Side-chain changes in an antibody Fv against dTDP-4-dehydrorhamnose 3,5-epimerase

The surface this antibody Fv covers lies mostly in the C-terminal part of a bacterial dTDP-4-dehydrorhamnose 3,5-epimerase, where loops, short helices and a little strand present a mix of hydrophobic and charged residues. Every structure and every effect on binding described here is computed rather than measured.

Target sequence: MKFEELSLSGAYLIHFDPFQDHRGSFSRIFCQEAFKREGLEHHFSQVNISFNKSKNTLRGLHFQISPYEEVKLISCTKGSVFDVIVDLRKDSKTYGKWQSVELSQKCSQALYVPKNFAHGFKTREDESELLYLISSPYIQNAAAGIYWRDPTLKIEWPDGPPILSSRDSELPKFTEVF

Starting Fv: VH: QVQLQQSDAELVKPGASVKISCKASGYTLFALTDHWAKQKPEQGLEWIGYIIAWPGYTKYNEKFKGKATLTADKSSSTAYMQLNSLTSEDSAVYFCKRQEQPHWGQGTTLTVSS VL: DIQMTQSPASLSVSVGETVTITCRASENIEEEVAWYQQKQGKSPQLLVYAASQLADGVPSRFSGSGSGTQYSLKINSLQSEDFGSYYCQHYYSTPYTFGGGTRLEIK

Numbering is sequential along each chain and follows no antibody scheme. Binder residues are marked VH or VL, and unmarked residues belong to the target. Each design is built on the current lead, initially the starting Fv.

The first design makes the change VL p.Glu32Trp in CDR-L1, where the glutamate lies against Tyr147 and hydrogen-bonds to it. The change leaves the predicted hold on the target far looser. No reliable bound arrangement emerges, so there are no new contacts to inspect. A bulky indole may simply be unable to replace a carboxylate at this polar spot.

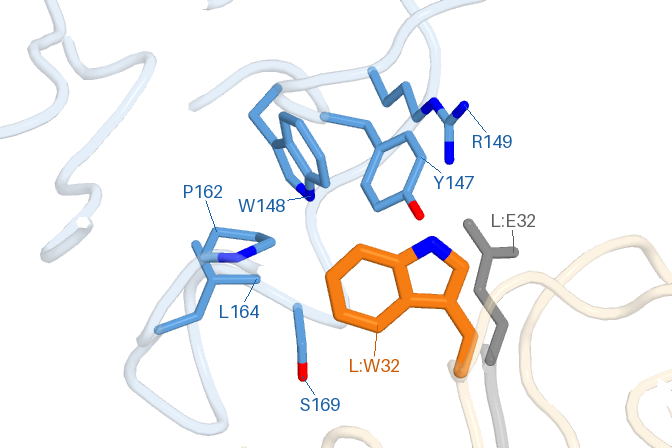
VL p.Glu32Trp near Tyr147 and Arg149, with the old side chain in gray, the new one in orange and target residues in blue. Dashes in these pictures mark polar contacts in a single prediction; the discussion ignores those that don't recur across predictions.

The second design combines VH p.Trp54Phe, VL p.Glu32Asp and VL p.Gln53Phe. The CDR-H2 tryptophan covers Phe63, Ile65, Val177 and Phe178, the glutamate meets Tyr147, and the CDR-L2 glutamine rests on Ile163 while hydrogen-bonding to the backbone of Pro162 and Leu164. With these applied, binding is presumably much reduced. The Fv cannot be placed with confidence, and with three contact points altered together, none can be singled out.

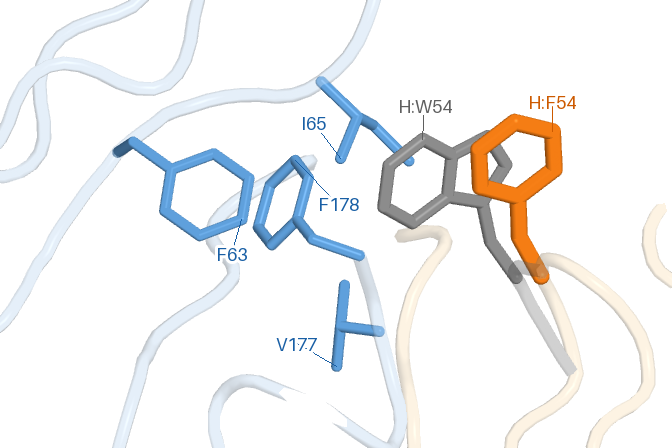
VH p.Trp54Phe, laid onto the earlier design's pose, with Phe63, Ile65, Val177 and Phe178.

Next comes VL p.Tyr91Ser in CDR-L3, where the tyrosine only grazes Ser169. With it, the binder likely ranks alongside the current lead, which stays in place. The serine brushes Lys173, and VH Glu100 stops packing against Arg167. The ring apparently contributes little in this setting.

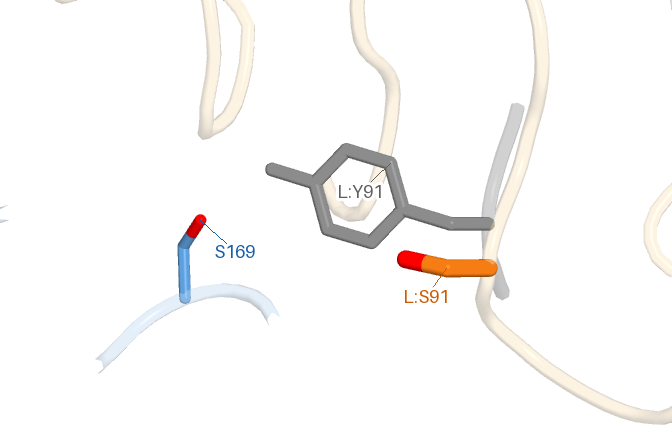
VL p.Tyr91Ser beside Ser169.

The fourth design brings together VH p.Leu29Ser and VH p.Leu32Asp in CDR-H1 with VL p.Tyr96Arg in CDR-L3. None of the old residues makes lasting contact with the target. Against the current lead, the combination likely wins on binding, and all three changes are carried forward.

VH Ser29 now hydrogen-bonds to the backbone of Asn141 and Ala143, and VL Arg96 forms a salt bridge with Glu170, while VH Asp32 finds no regular partner. Elsewhere, VH Phe30 gains a backbone-to-backbone hydrogen bond with Asn141, VH Tyr50 settles against Glu176 and VL Tyr91 against Glu170, although VH Lys97 loses its bridge to Glu170. Turning idle positions into polar contacts plausibly explains the gain, but the credit belongs to the set.

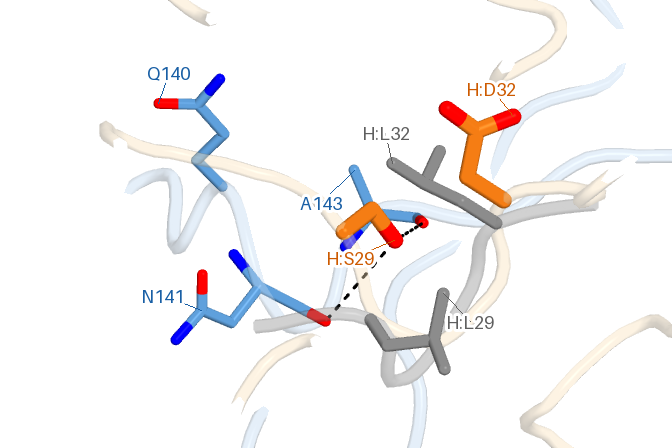
VH p.Leu29Ser and VH p.Leu32Asp with Gln140, Asn141 and Ala143, the old binder laid onto the new pose.

VH p.Tyr57Phe removes the hydroxyl from a CDR-H2 ring that leans on Glu176. It leaves the modelled hold on the target tighter, and the design becomes the current lead. The phenylalanine keeps the same contact, while VH Gln99 loses a hydrogen bond to the Glu170 backbone. These contacts do not explain the improvement.

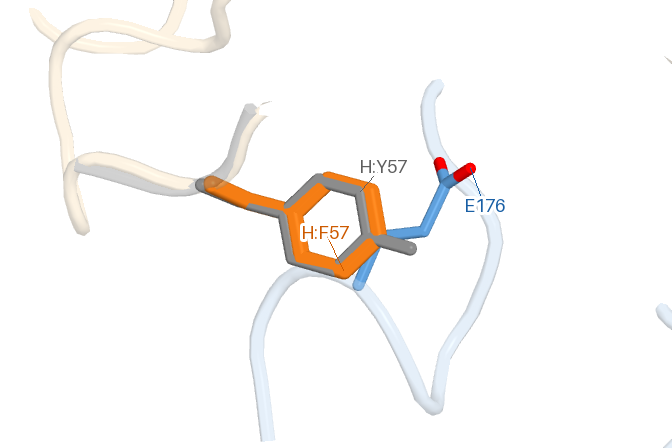
VH p.Tyr57Phe beside Glu176.

The sixth design is VH p.Trp54Tyr, at the tryptophan that now spans Phe63, Ile65 and Val177. With this change applied, binding is presumably sharply reduced. The tyrosine reaches only Ile65, and packing is also lost between VH Tyr50 and Glu176 and between VH Pro55 and Val177. A smaller, more polar ring seems unable to cover this hydrophobic patch or keep its neighbours seated.

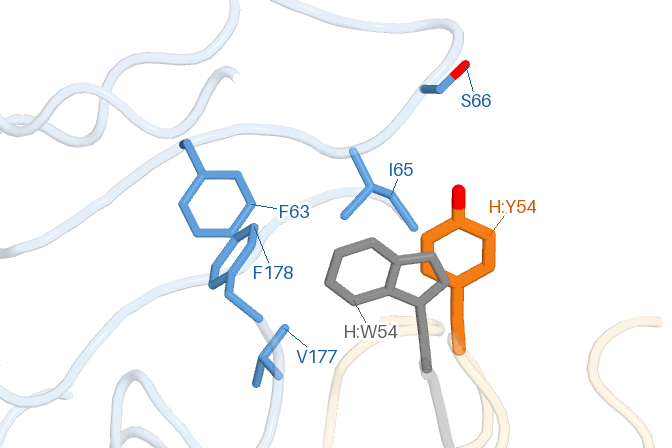
VH p.Trp54Tyr with Phe63, Ile65, Val177 and Phe178.

The seventh design joins VH p.Trp54Tyr to VH p.Pro55Ser and VL p.Gln53Leu. The tryptophan covers its hydrophobic patch, the proline sits on Val177, and the glutamine contacts the stretch from Pro162 to Leu164. With these changes, the binder likely ranks far below the current lead. The tyrosine touches Ile65, Ala144 and Val177 but misses Phe63, the serine just skims Glu176, and the leucine lies against Ile163 and Leu164. VH Gln99 regains its bond to the Glu170 backbone. Thinner hydrophobic coverage by CDR-H2 is a reasonable suspect, given how the tyrosine fares alone.

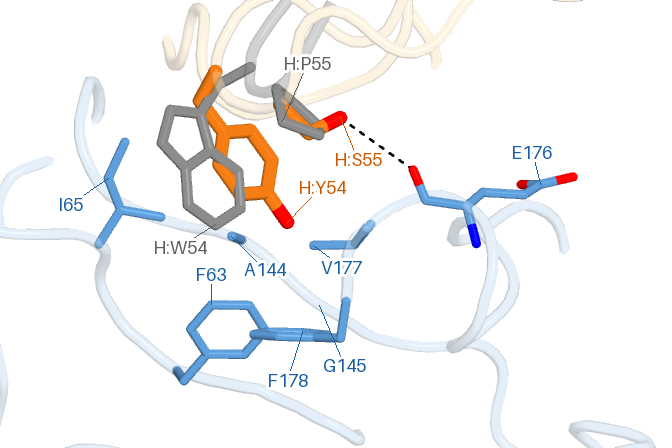
VH p.Trp54Tyr and VH p.Pro55Ser with Phe63, Ile65, Ala144, Glu176 and Val177.

The eighth design carries VH p.Phe30Glu, VH p.Gln99Gly and VL p.Gln53Leu. The phenylalanine touches Ile65 and Asn141 and shares a backbone hydrogen bond with the latter, the CDR-H3 glutamine rests on Glu170, and the VL glutamine meets Pro162 to Leu164. Against the current lead, this set likely loses heavily on binding. No trustworthy complex is obtained. A charge beside hydrophobic Ile65 and a more flexible CDR-H3 could each be costly, but neither is tested alone.

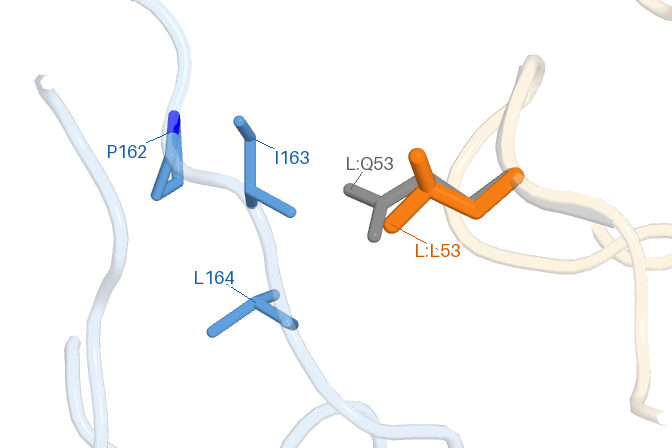
VL p.Gln53Leu, laid onto the earlier design's pose, with Pro162, Ile163 and Leu164.

VL p.Tyr91Val returns to the CDR-L3 tyrosine, which has rested on Glu170 since the fourth design. The change leaves the predicted hold looser. Valine makes no lasting contact, and the framework residue VL Tyr49 loses a hydrogen bond to the Ser166 backbone. Serine is tolerated in the starting Fv, where the ring hardly reaches the target, so the position may matter more now that it has a partner. The difference between serine and valine could also play a part.

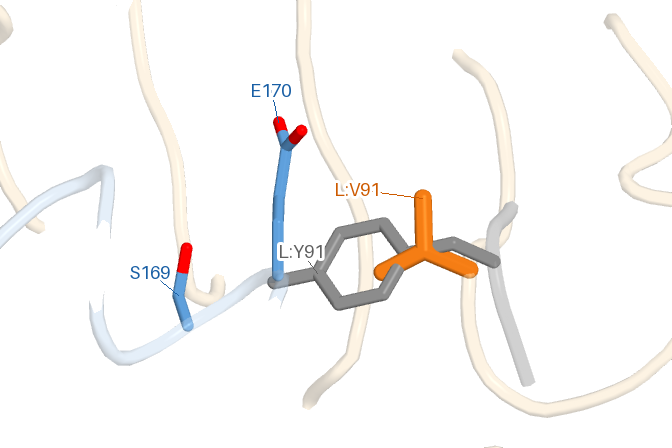
VL p.Tyr91Val with Ser169 and Glu170.

The tenth design takes VH p.Pro55Ser alone, replacing the proline that sits on Val177. With it applied, binding is presumably greatly reduced. The serine has no steady partner, and the losses spread: VH Phe30 leaves Ile65, VH Tyr50 no longer packs against Glu176, and VL Tyr49 drops its bond to Ser166, although VH Gln99 recovers its bond to Glu170. Proline probably supplies both a nonpolar surface and a backbone constraint that shapes the loop.

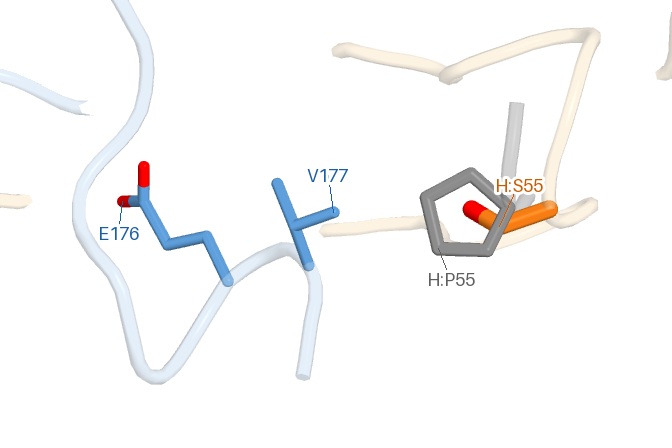
VH p.Pro55Ser with Glu176 and Val177.

VL p.Gln53Leu on its own replaces the glutamine that touches Ile163 and hydrogen-bonds to the backbone of Pro162 and Leu164. With it, the binder likely ranks level with the current lead, and the change is not kept. Leucine gives up both bonds but nestles against Ile163 and Leu164, apparently an even trade. This suggests that the losses in the seventh and eighth designs come mainly from their other changes.

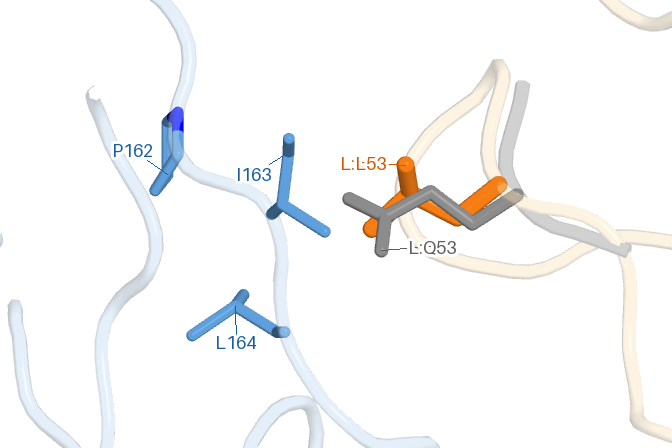
VL p.Gln53Leu with Pro162, Ile163 and Leu164.

The twelfth design combines VH p.Trp54Tyr, VL p.Glu32Asp and VL p.Gln53Leu. The tryptophan and glutamine have the contacts already described, and the glutamate now bridges to Arg149 as well as engaging Tyr147. Against the current lead, the trio likely loses on binding by a wide margin. The tyrosine again holds only Ile65, with the same neighbouring losses in CDR-H2, and the leucine meets Ile163 and Leu164. The shorter aspartate keeps just the hydrogen bond to Tyr147. Among other shifts, VL Glu30 gains packing with Arg149 and VL Tyr49 loses it with Ser169. The tryptophan change could account for the result alone, so the cost of the aspartate remains uncertain.

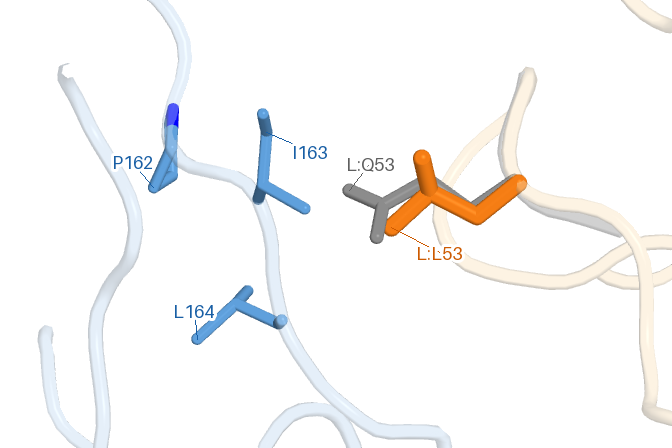
VL p.Gln53Leu in the twelfth design, beside Pro162, Ile163 and Leu164.

The thirteenth design makes VH p.Tyr27Trp, VH p.Ala31Ser and VL p.Arg96Pro. The two CDR-H1 residues touch Gln140 and Ala144 respectively, and the arginine pairs with Glu170. Together the changes leave the computed hold much looser. Both CDR-H1 contacts survive, and the serine adds a hydrogen bond to the Ala143 backbone, but the proline makes no stable contact. Losing the salt bridge, perhaps with some distortion of CDR-L3, is the likeliest cause, though it is not isolated.

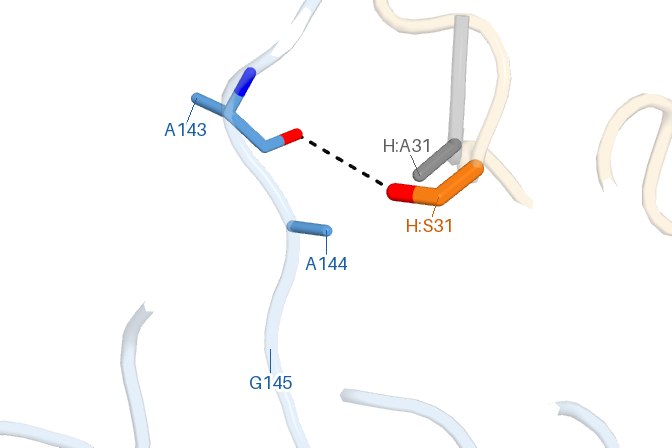
VH p.Ala31Ser with Ala143, Ala144 and Gly145.

The fourteenth design makes VH p.Thr33Ser, VH p.Glu100Gly and VL p.Glu31Gly. The threonine lightly touches Pro172, the CDR-H3 glutamate lies against Arg167 in a salt bridge, and the CDR-L1 glutamate grazes Arg149. With these applied, binding is presumably enhanced, and all three pass into the current lead.

The backbone of VH Gly100 hydrogen-bonds to Ser166 and Glu170, and VH Gln99 gains a bond to the Arg167 backbone. VH Ser33 only brushes Glu170, and VL Gly31 has no regular contact. VL Gln53 trades its Pro162 bond for packing against Leu164, while VH Phe30 leaves Ile65. Removing a side chain may let CDR-H3 approach the helix closely enough to outweigh a lost salt bridge, though the other two changes may contribute.

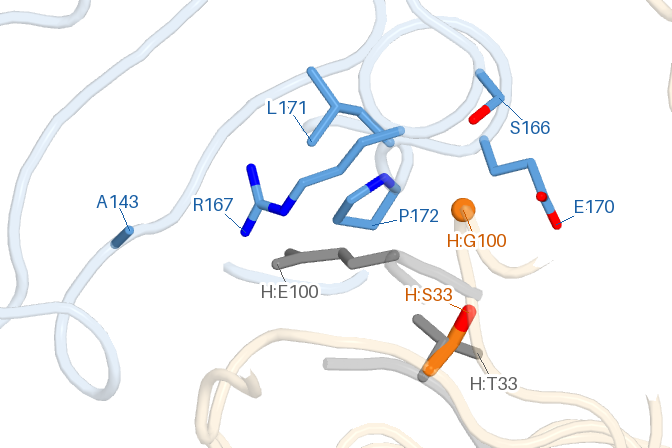
VH p.Glu100Gly and VH p.Thr33Ser with Ser166, Arg167, Glu170 and Pro172.

VH p.Lys97Arg alters a CDR-H3 lysine that by now is again paired with Glu170. With this change, the binder likely ranks above the current lead and takes its place. Arginine makes the same salt bridge. Its longer reach and flat guanidinium group may fit the carboxylate better, but no new contact confirms that.

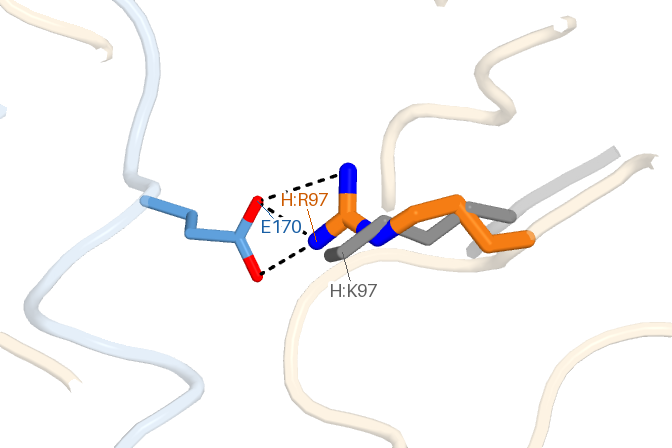
VH p.Lys97Arg beside Glu170.

VL p.Glu30Tyr replaces a CDR-L1 glutamate that holds Arg149 through a salt bridge and a backbone hydrogen bond. Against the current lead, it likely ties on binding, so the glutamate stays. The tyrosine lies against Arg149 instead, and contact between an aromatic ring and the arginine may make up for the lost polar interactions.

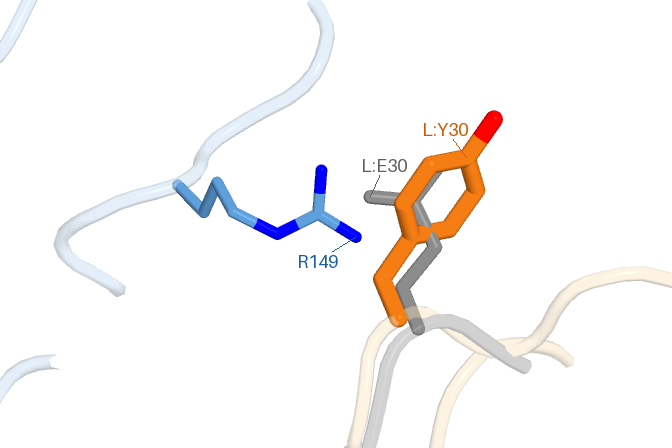
VL p.Glu30Tyr beside Arg149.

The best design overall is the fifteenth, which is predicted to bind far better than the starting Fv and has a confidently modelled interface. Its VH carries p.Leu29Ser, p.Leu32Asp, p.Thr33Ser, p.Tyr57Phe, p.Lys97Arg and p.Glu100Gly, and its VL carries p.Glu31Gly and p.Tyr96Arg. In this complex VH Asp32, idle when first introduced, forms a salt bridge with Arg167.

Final Fv: VH: QVQLQQSDAELVKPGASVKISCKASGYTSFADSDHWAKQKPEQGLEWIGYIIAWPGFTKYNEKFKGKATLTADKSSSTAYMQLNSLTSEDSAVYFCRRQGQPHWGQGTTLTVSS VL: DIQMTQSPASLSVSVGETVTITCRASENIEGEVAWYQQKQGKSPQLLVYAASQLADGVPSRFSGSGSGTQYSLKINSLQSEDFGSYYCQHYYSTPRTFGGGTRLEIK

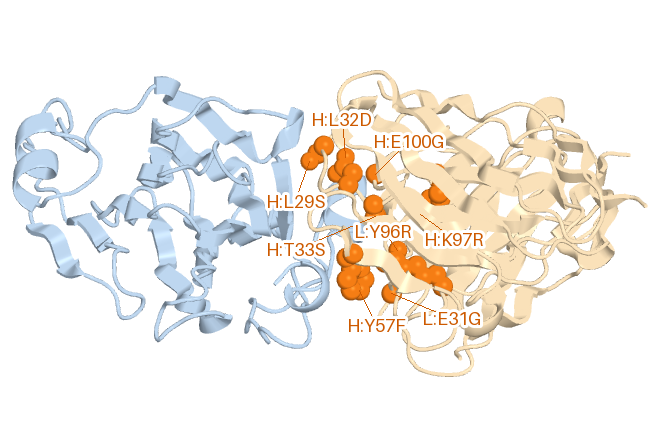
The whole final complex, with the target in pale blue, the binder in pale orange and side chains that differ from the start as orange spheres.

Against this target, the predictions favor a broad hydrophobic anchor in CDR-H2: VH Trp54 over Phe63, Ile65 and Val177, supported by VH Pro55, with phenylalanine preferred to tyrosine at VH 57. Around Glu170 they favor arginines at VH 97 and VL 96, with the ring of VL Tyr91 retained. They also favor, as parts of combined changes, small residues that allow backbone hydrogen bonds, namely VH Ser29 and VH Gly100. VH Phe30 against Asn141, VL Glu32 at Tyr147 and Arg149, and VL Tyr49 along Leu164 to Ser169 are further contacts worth keeping.

There is room for leucine at VL 53 and tyrosine at VL 30. The predictions argue most directly against a smaller ring at VH 54, serine at VH 55, tryptophan at VL 32 and valine at VL 91. On the weaker evidence of combined changes, they also discourage a negative charge at VH 30, glycine at VH 99 and proline at VL 96.